# Fitting a nanobody to the helical face of an ABM domain protein

How do you grip a helix whose exposed face is largely alanine and glycine? Such a surface offers little to hydrogen-bond with, and here it is bordered by charged side chains on some sides and hydrophobic ones on another. That is the problem posed by this target, a bacterial ABM domain-containing protein. The binder is a 121-residue nanobody (VHH). Every structure and binding effect described here is computed, not measured.

Target sequence: MVCILATLKVKKGKEELFEKIFVELSKNVREIEKGNIFYQISKDREIENTYIVMEQYIDQESVDAHGKSDHFRAAGAKLAECLDGAPVIKRLDSIS

Starting nanobody: EVKLVESGGGLVQPGGSLRLSCAASGRTLDDYFLGWYRQTPGKQRDLVAGILSSGIAVYGDSVKGRFTISRDNTKNTVYLQMNSLKPEDTAVYYCAALKIDSYFQIIEHYWGQGTQVTVSS

A model of the two together, with the target as the first chain:
């Protein structure tokens, strides 16, 4: 299985909009993408304007499909205005 | 090179309607988010509405239910039907074609010159 840890920095003042968009994205991922096992956005308790997305997929093909999906691309159009720079992405192989 | 040409702006009374058109030329925009942004003086531009080549539409919260975006891929044209217009909708409306990567970064962008929409009694 493939896991992803994404760290997202959000522009000051855009947090509420970002959260609204990403919560809806998360719901769509869980409902539509059969290869997604887990998809959770969380706010960092210590670092301002910083969010972490924890993701798990059955295989790399499912990760690729996630990135090409209409719901991901639609959310991305709105999120591009909210982000303060590029996300930091870690790609991980599940031990278990 | 992509060129975007807006039309359809103007002056309208509150509660009225306008239809904006954006004609794109230059090349195929299948991978692009096509849409409308608006800007009032001294503020950042905000997403109004956009549409993927698949036909999935995205709307800003303030216009949802009042505005409808559509795309004619054979004419390479995007339309924005604006109903129930309010004074708060007064802005310069820009057509945009954005290529956004899987890291949410805008890697290519094209903008029209804008068309003024004024909602005033």
């Amino acid at each position: 299985m493939v896991c992803i840890l994404a760290t997202l920095k959000v522009k000051k003042g855009k947090e509420e909009l970002f959260e609204k968009i990403f919560v809806e994205l998360s719901k769509n991922v869980r409902e539509i993408e059969k290869g997604n096992i887990f998809y959770q956005i969380s706010k960092d308790r210590e670092i301002e304007n910083t969010y972490i997305v924890m993701e798990q997929y059955i295989d790399q093909e499912s990760v690729d499909a996630h990135g090409k999906s209409d719901h991901f691309r639609a959310a991305g159009a709105k999120l591009a205005e909210c982000l303060d720079g590029a996300p930091v992405i870690k790609r991980l192989d599940s031990i278990s | 090179e992509v060129k975007l040409v807006e039309s359809g702006g103007g002056l309208v009374q509150p509660g009225g309607s306008l239809r904006l058109s954006c004609a794109a030329s230059g090349r195929t925009l299948d991978d692009y988010f096509l849409g409308w942004y608006r800007q009032t003086p001294g503020k950042q531009r905000d997403l109004v509405a956009g549409i993927l080549s698949s036909g999935i539409a995205v709307y800003g919260d303030s216009v949802k239910g009042r505005f409808t975006i559509s795309r004619d891929n054979t004419k390479n044209t995007v339309y924005l039907q604006m109903n129930s217009l309010k004074p708060e909708d007064t802005a310069v409306y820009y057509c945009a074609a954005l290529k956004i990567d899987s890291y949410f970064q805008i890697i290519e962008h094209y903008w029209g010159q804008g068309t003024q929409v004024t909602v005033s009694s």

Numbering runs sequentially along each chain and follows no antibody scheme.

In the starting model, the binder's F33 (CDR1) and L52, I56 and V58 (CDR2) lie along the target helix from D70 to K78. CDR3 reaches from that helix toward target F22, L83 and I89. This design is the first running best.

## Trial 1: S54N/I100E

Binder S54 in CDR2 hydrogen-bonds to target D70, while I100 in CDR3 rests on target G76 and A77. The prediction for S54N/I100E: a worse binder.

N54 keeps the hydrogen bond, but E100 only grazes the helix. New contacts form with target K14 and R73, while CDR3 loses its hydrogen bonds to target R91 and G85. A carboxylate probably suits the glycine and alanine patch poorly, though the two mutations cannot be separated.

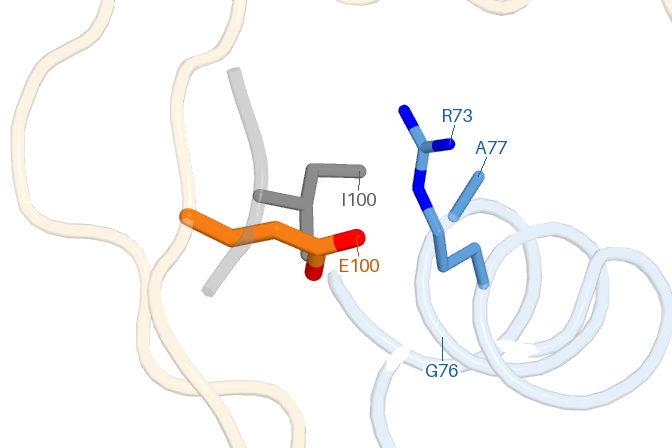
I100E beside target R73, G76 and A77, with the old side chain in gray, the new one in orange and target residues in blue. These views use one predicted model apiece and draw its polar contacts as dashes; the text follows the consensus of the predictions, so the two can differ.

## Trial 2: V58T

Binder V58 in CDR2 sits against target A74 and K78. Benchmarked against the running best, the V58T variant ranks lower for predicted binding.

T58 still touches K78 and now hydrogen-bonds to it, but lets go of A74. Threonine is nearly valine's shape, so the likely cost is polarity: an exposed hydrogen bond competes with water and may not repay the lost nonpolar contact.

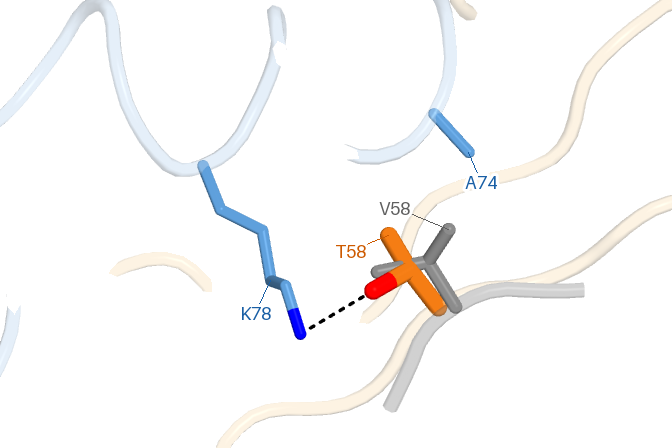
V58T with target A74 and K78.

## Trial 3: L52S/I56N

In CDR2, L52 covers target D70, R73 and A74, and I56 also leans on D70. L52S/I56N is expected to make the nanobody a far looser binder than the running best.

The variant cannot be placed reliably on the target, so there are no new contacts to read. Making both side chains polar plausibly strips away much of CDR2's nonpolar contact with the helix.

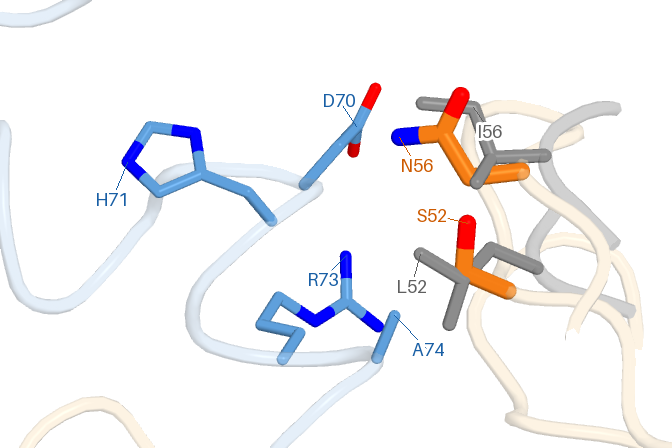
L52S/I56N laid onto the earlier design's pose, with target D70, H71, R73 and A74.

## Trial 4: F33Y/I56S

Binder F33 contacts target A77, and binder I56 contacts target D70. Carrying F33Y/I56S, the modelled complex appears less stable than the running best.

No trustworthy binding geometry emerges. The tyrosine hydroxyl may be awkward to accommodate near the helix, or serine may be too small to replace isoleucine, and this pair cannot tell us which.

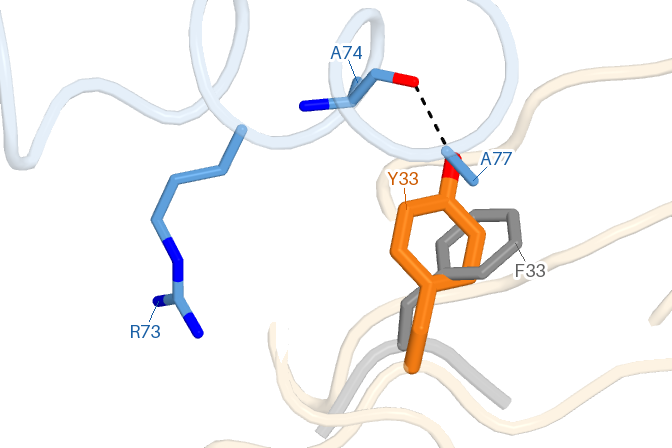
F33Y with target R73, A74 and A77.

## Trial 5: V58N/I100L

Binder V58 touches target A74 and K78, and binder I100 touches target G76 and A77. If V58N/I100L is made, binding is predicted to be much poorer.

The model settles on no dependable arrangement. Asparagine brings polarity where threonine already fared badly, and leucine moves the side-chain branch at position 100 one carbon outward. Either could contribute.

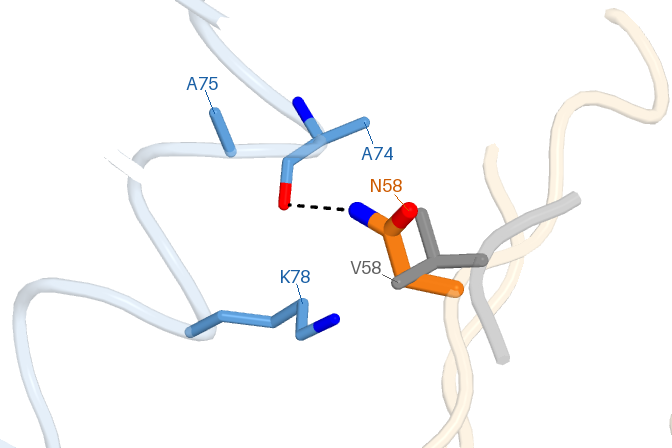
V58N with target A74, A75 and K78.

## Trial 6: I100A

This time I100, lying over target G76 and A77, changes alone. The computed result for I100A: a far worse binder.

Its position on the target is too uncertain to interpret. Glycine and alanine hardly project from a helix, so the binder presumably has to supply the bulk that closes the gap, and a methyl group falls short.

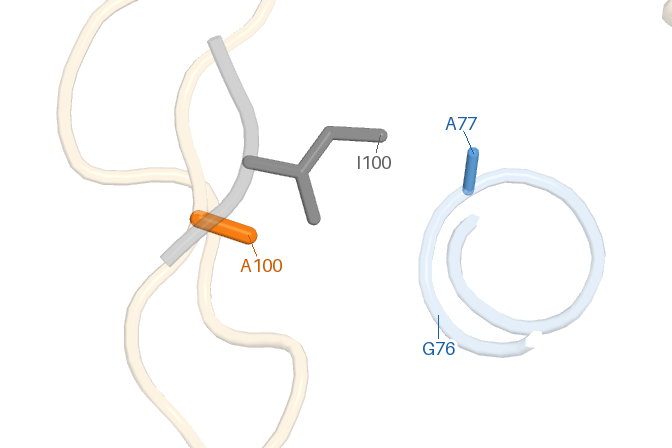
I100A with target G76 and A77.

## Trial 7: F104W

F104 in CDR3 occupies a hydrophobic pocket lined by target F22, F72, G76, L79 and L83. Set against the running best, the F104W variant ranks higher for predicted binding and is carried forward.

W104 keeps those contacts, reaches target L25 and hydrogen-bonds to the backbone of F72. The indole probably helps by filling more of the pocket and by offering an NH donor that phenylalanine lacks. That apparently outweighs binder L52 slipping off target D70 and binder I100 off target G76.

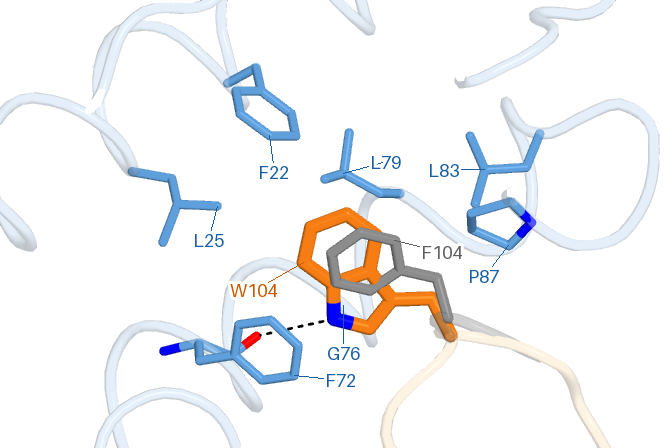
F104W among target F22, L25, F72, G76, L79, L83 and P87.

## Trial 8: F33L/W104F

Binder F33 lies on target A77, and binder W104 fills the pocket and bonds to the target's F72 backbone. F33L/W104F is predicted to give a far looser binder than the running best.

L33 only brushes A77, and F104 stays in the pocket without the hydrogen bond. The salt bridge from binder D61 to target K20 also goes. Undoing the tryptophan should cost something, but the size of the drop suggests that F33L hurts too.

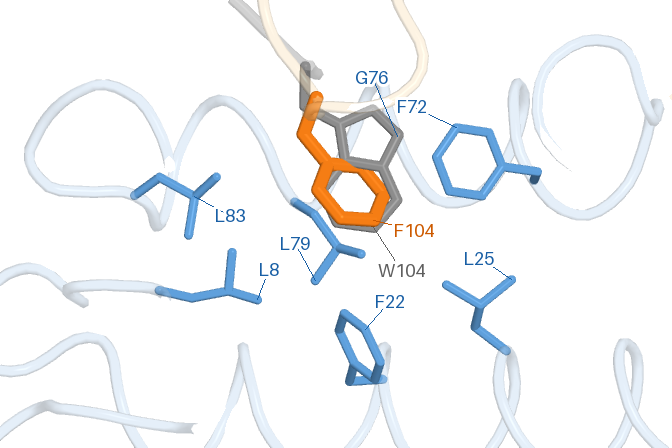
W104F among target L8, F22, L25, F72, G76, L79 and L83.

## Trial 9: Y103F

Y103 in CDR3 rests against target I89 and hydrogen-bonds to target R91. With Y103F, the modelled complex appears about as stable as the running best, so tyrosine stays.

F103 keeps the I89 contact and loses the bond to R91. The hydroxyl therefore seems to add little, as is common for polar contacts that water can replace.

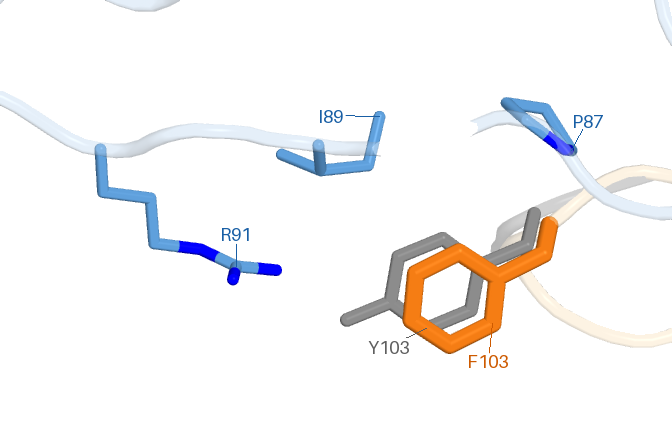
Y103F with target P87, I89 and R91.

## Trial 10: F33L/Y103W

Binder F33 meets target A77, while binder Y103 meets target I89 and R91. If F33L/Y103W is made, binding is expected to be much poorer.

L33 still touches A77, W103 still touches I89, and W104 even reaches target L8, so the contacts do not explain the loss. F33L is a suspect because it also features in the steep drop of trial 8, but the bulk of W103 may share the blame.

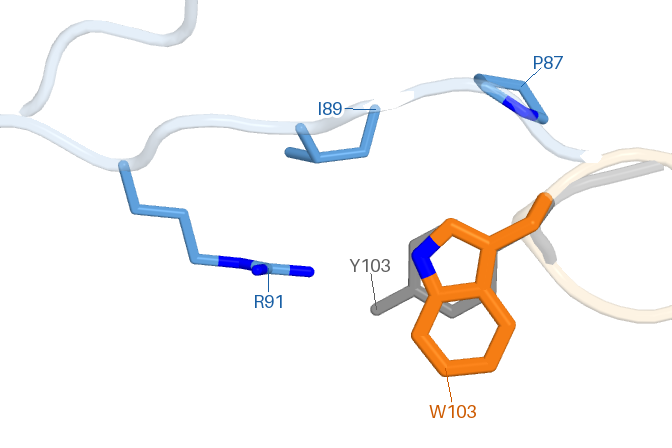
Y103W with target P87, I89 and R91.

## Trial 11: S102I/W104V

In CDR3, S102 just skims target F72, and W104 is seated in the hydrophobic pocket. The prediction for S102I/W104V: a far worse binder.

No reliable complex is obtained. Valine can neither match the indole's reach nor donate its hydrogen bond, so an underfilled pocket is the likely explanation, although S102I is not tested separately.

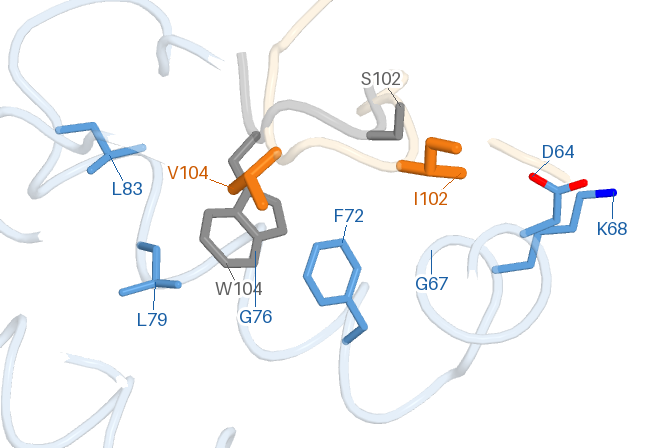
S102I/W104V with target D64, G67, K68, F72, G76, L79 and L83.

## Trial 12: I100V

In the running best, binder I100 sits on target A77. Compared with that design, the I100V variant ranks far lower for predicted binding.

The model no longer places the nanobody with any certainty. Valine is just one carbon smaller and is also beta-branched, which suggests that reach matters here as well as hydrophobicity.

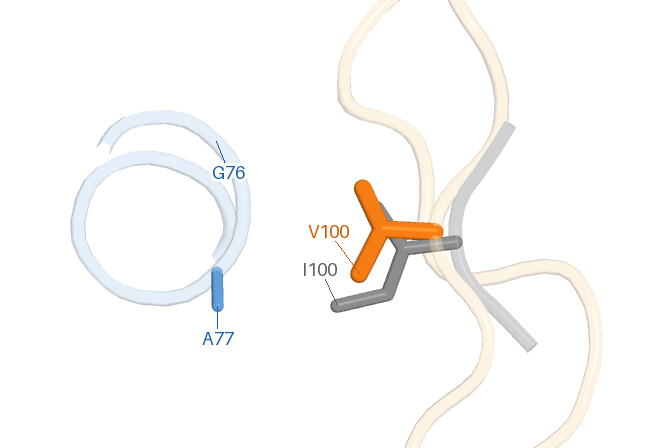
I100V with target G76 and A77.

## Trial 13: S102N

Binder S102 makes only glancing contact with target F72. S102N is predicted to make the nanobody a tighter binder than the running best, and it is kept alongside F104W.

N102 lightly brushes target G67 and F72, with no new hydrogen bond to the target. The contacts do not account for the gain, and an effect on the shape of CDR3 is only a guess.

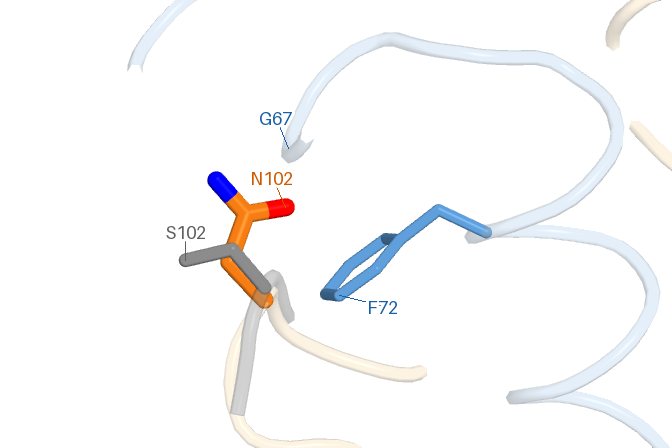
S102N with target G67 and F72.

## Trial 14: I56V/Y103L

Binder I56 leans on target D70, and binder Y103 contacts target I89 and bonds to R91. Carrying I56V/Y103L, the computed complex appears more stable than the running best, so both mutations go forward.

V56 retains D70, and L103 retains I89 without the R91 bond. Binder S54 gains a hydrogen bond to target D70 and W104 reaches target L8, while binder Q105 loses its packing against target G85. Smaller nonpolar side chains may let the loops settle better, but neither mutation can be credited alone.

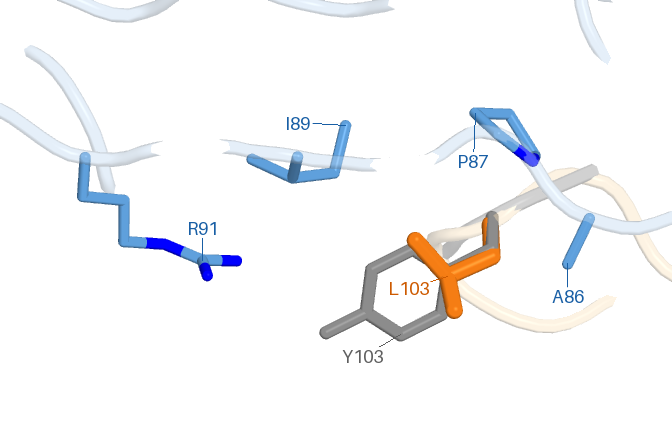
Y103L with target A86, P87, I89 and R91.

## Trial 15: L52Y

L52 in CDR2 lies against target R73 and A74. If L52Y is made, predicted binding is comparable, and leucine stays.

Y52 touches R73 and hydrogen-bonds to its backbone, but gives up A74. Binder S54, D46 and D61 lose contacts with target D70, K14 and K20, respectively. The gains and losses seem to cancel.

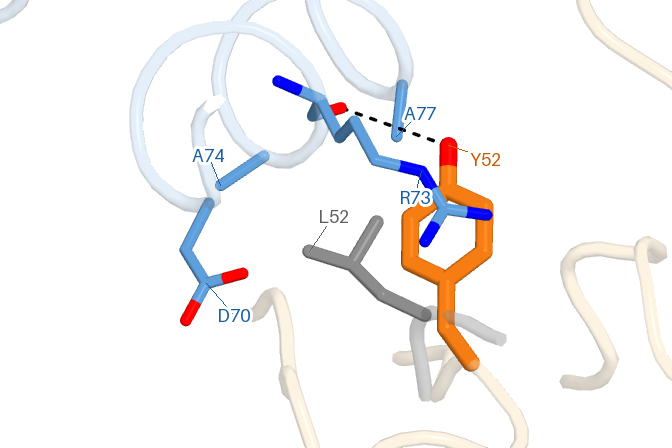
L52Y with target D70, R73, A74 and A77.

## Trial 16: V58T

Binder V58 still rests on target A74 and K78, now in a design with altered CDR2 and CDR3 loops. The modelled outcome for V58T in this setting: a worse binder.

T58 again trades A74 for a hydrogen bond to K78, and the backbone of binder Y59 bonds to that lysine too. Contacts with target K14, K20 and L8 are lost. The repeat supports the idea that nonpolar contact is worth more here than extra hydrogen bonds.

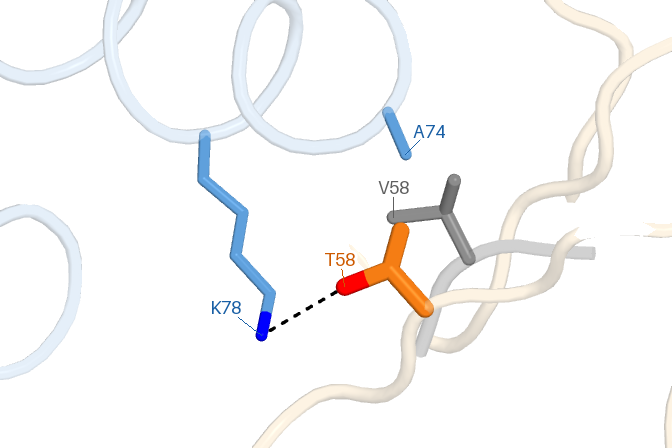
V58T beside target A74 and K78.

## Trial 17: I100V

Binder I100 still contacts target A77, now with N102 and L103 nearby in its loop. Benchmarked against the running best, the I100V variant ranks lower for predicted binding.

The loss is milder than in trial 12, and this time the complex can be read. V100 leaves A77 and only grazes G76, and contacts with target K14, K20 and L8 drop away. This fits a side chain too short to span the gap.

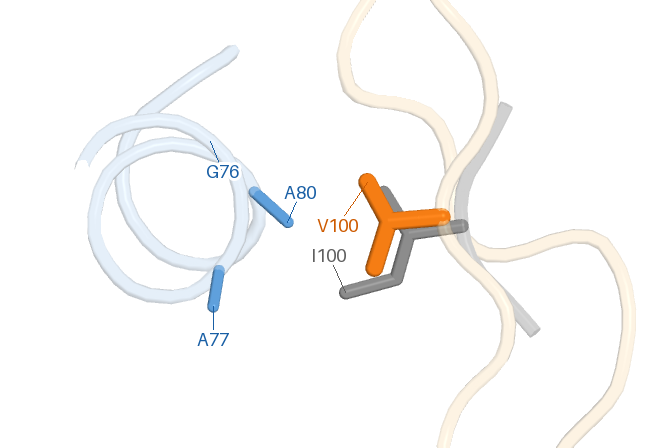
I100V with target G76, A77 and A80.

## The overall best design

The best design comes from trial 14 and carries I56V/S102N/Y103L/F104W. It is predicted to bind far better than the starting nanobody, and its interface is modelled with confidence.

Final sequence: EVKLVESGGGLVQPGGSLRLSCAASGRTLDDYFLGWYRQTPGKQRDLVAGILSSGVAVYGDSVKGRFTISRDNTKNTVYLQMNSLKPEDTAVYYCAALKIDNLWQIIEHYWGQGTQVTVSS

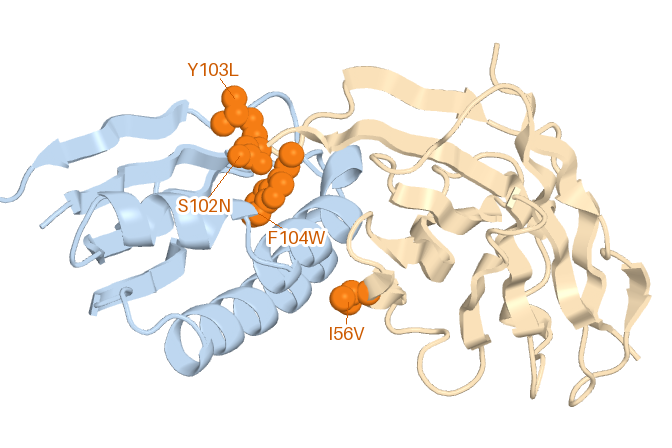
The whole final complex, with the target in pale blue, the binder in pale orange and side chains that differ from the start as orange spheres.

## What this target wants from a binder

The predictions favor a large aromatic anchor at binder position 104. Tryptophan fills the pocket formed by target L8, F22, L25, F72, A75, G76, L79 and L83, and hydrogen-bonds to the F72 backbone.

Along the helix, they favor closely fitted nonpolar side chains: isoleucine at 100 and probably phenylalanine at 33 over target A77, and valine at 58 against target A74 and K78. The edges are more forgiving. Position 52 accepts leucine or tyrosine, and 103 seems to need only nonpolar contact with target I89, with leucine doing well alongside valine at 56. Asparagine is preferred to serine at 102, for unclear reasons. Framework residues R45, D46 and D61 form modelled salt bridges to target E81, K14 and K20, but no trial mutates them.

The predictions argue against shrinking positions 100 or 104, and against swapping CDR2's nonpolar contacts for small polar residues, even when the swap adds a hydrogen bond.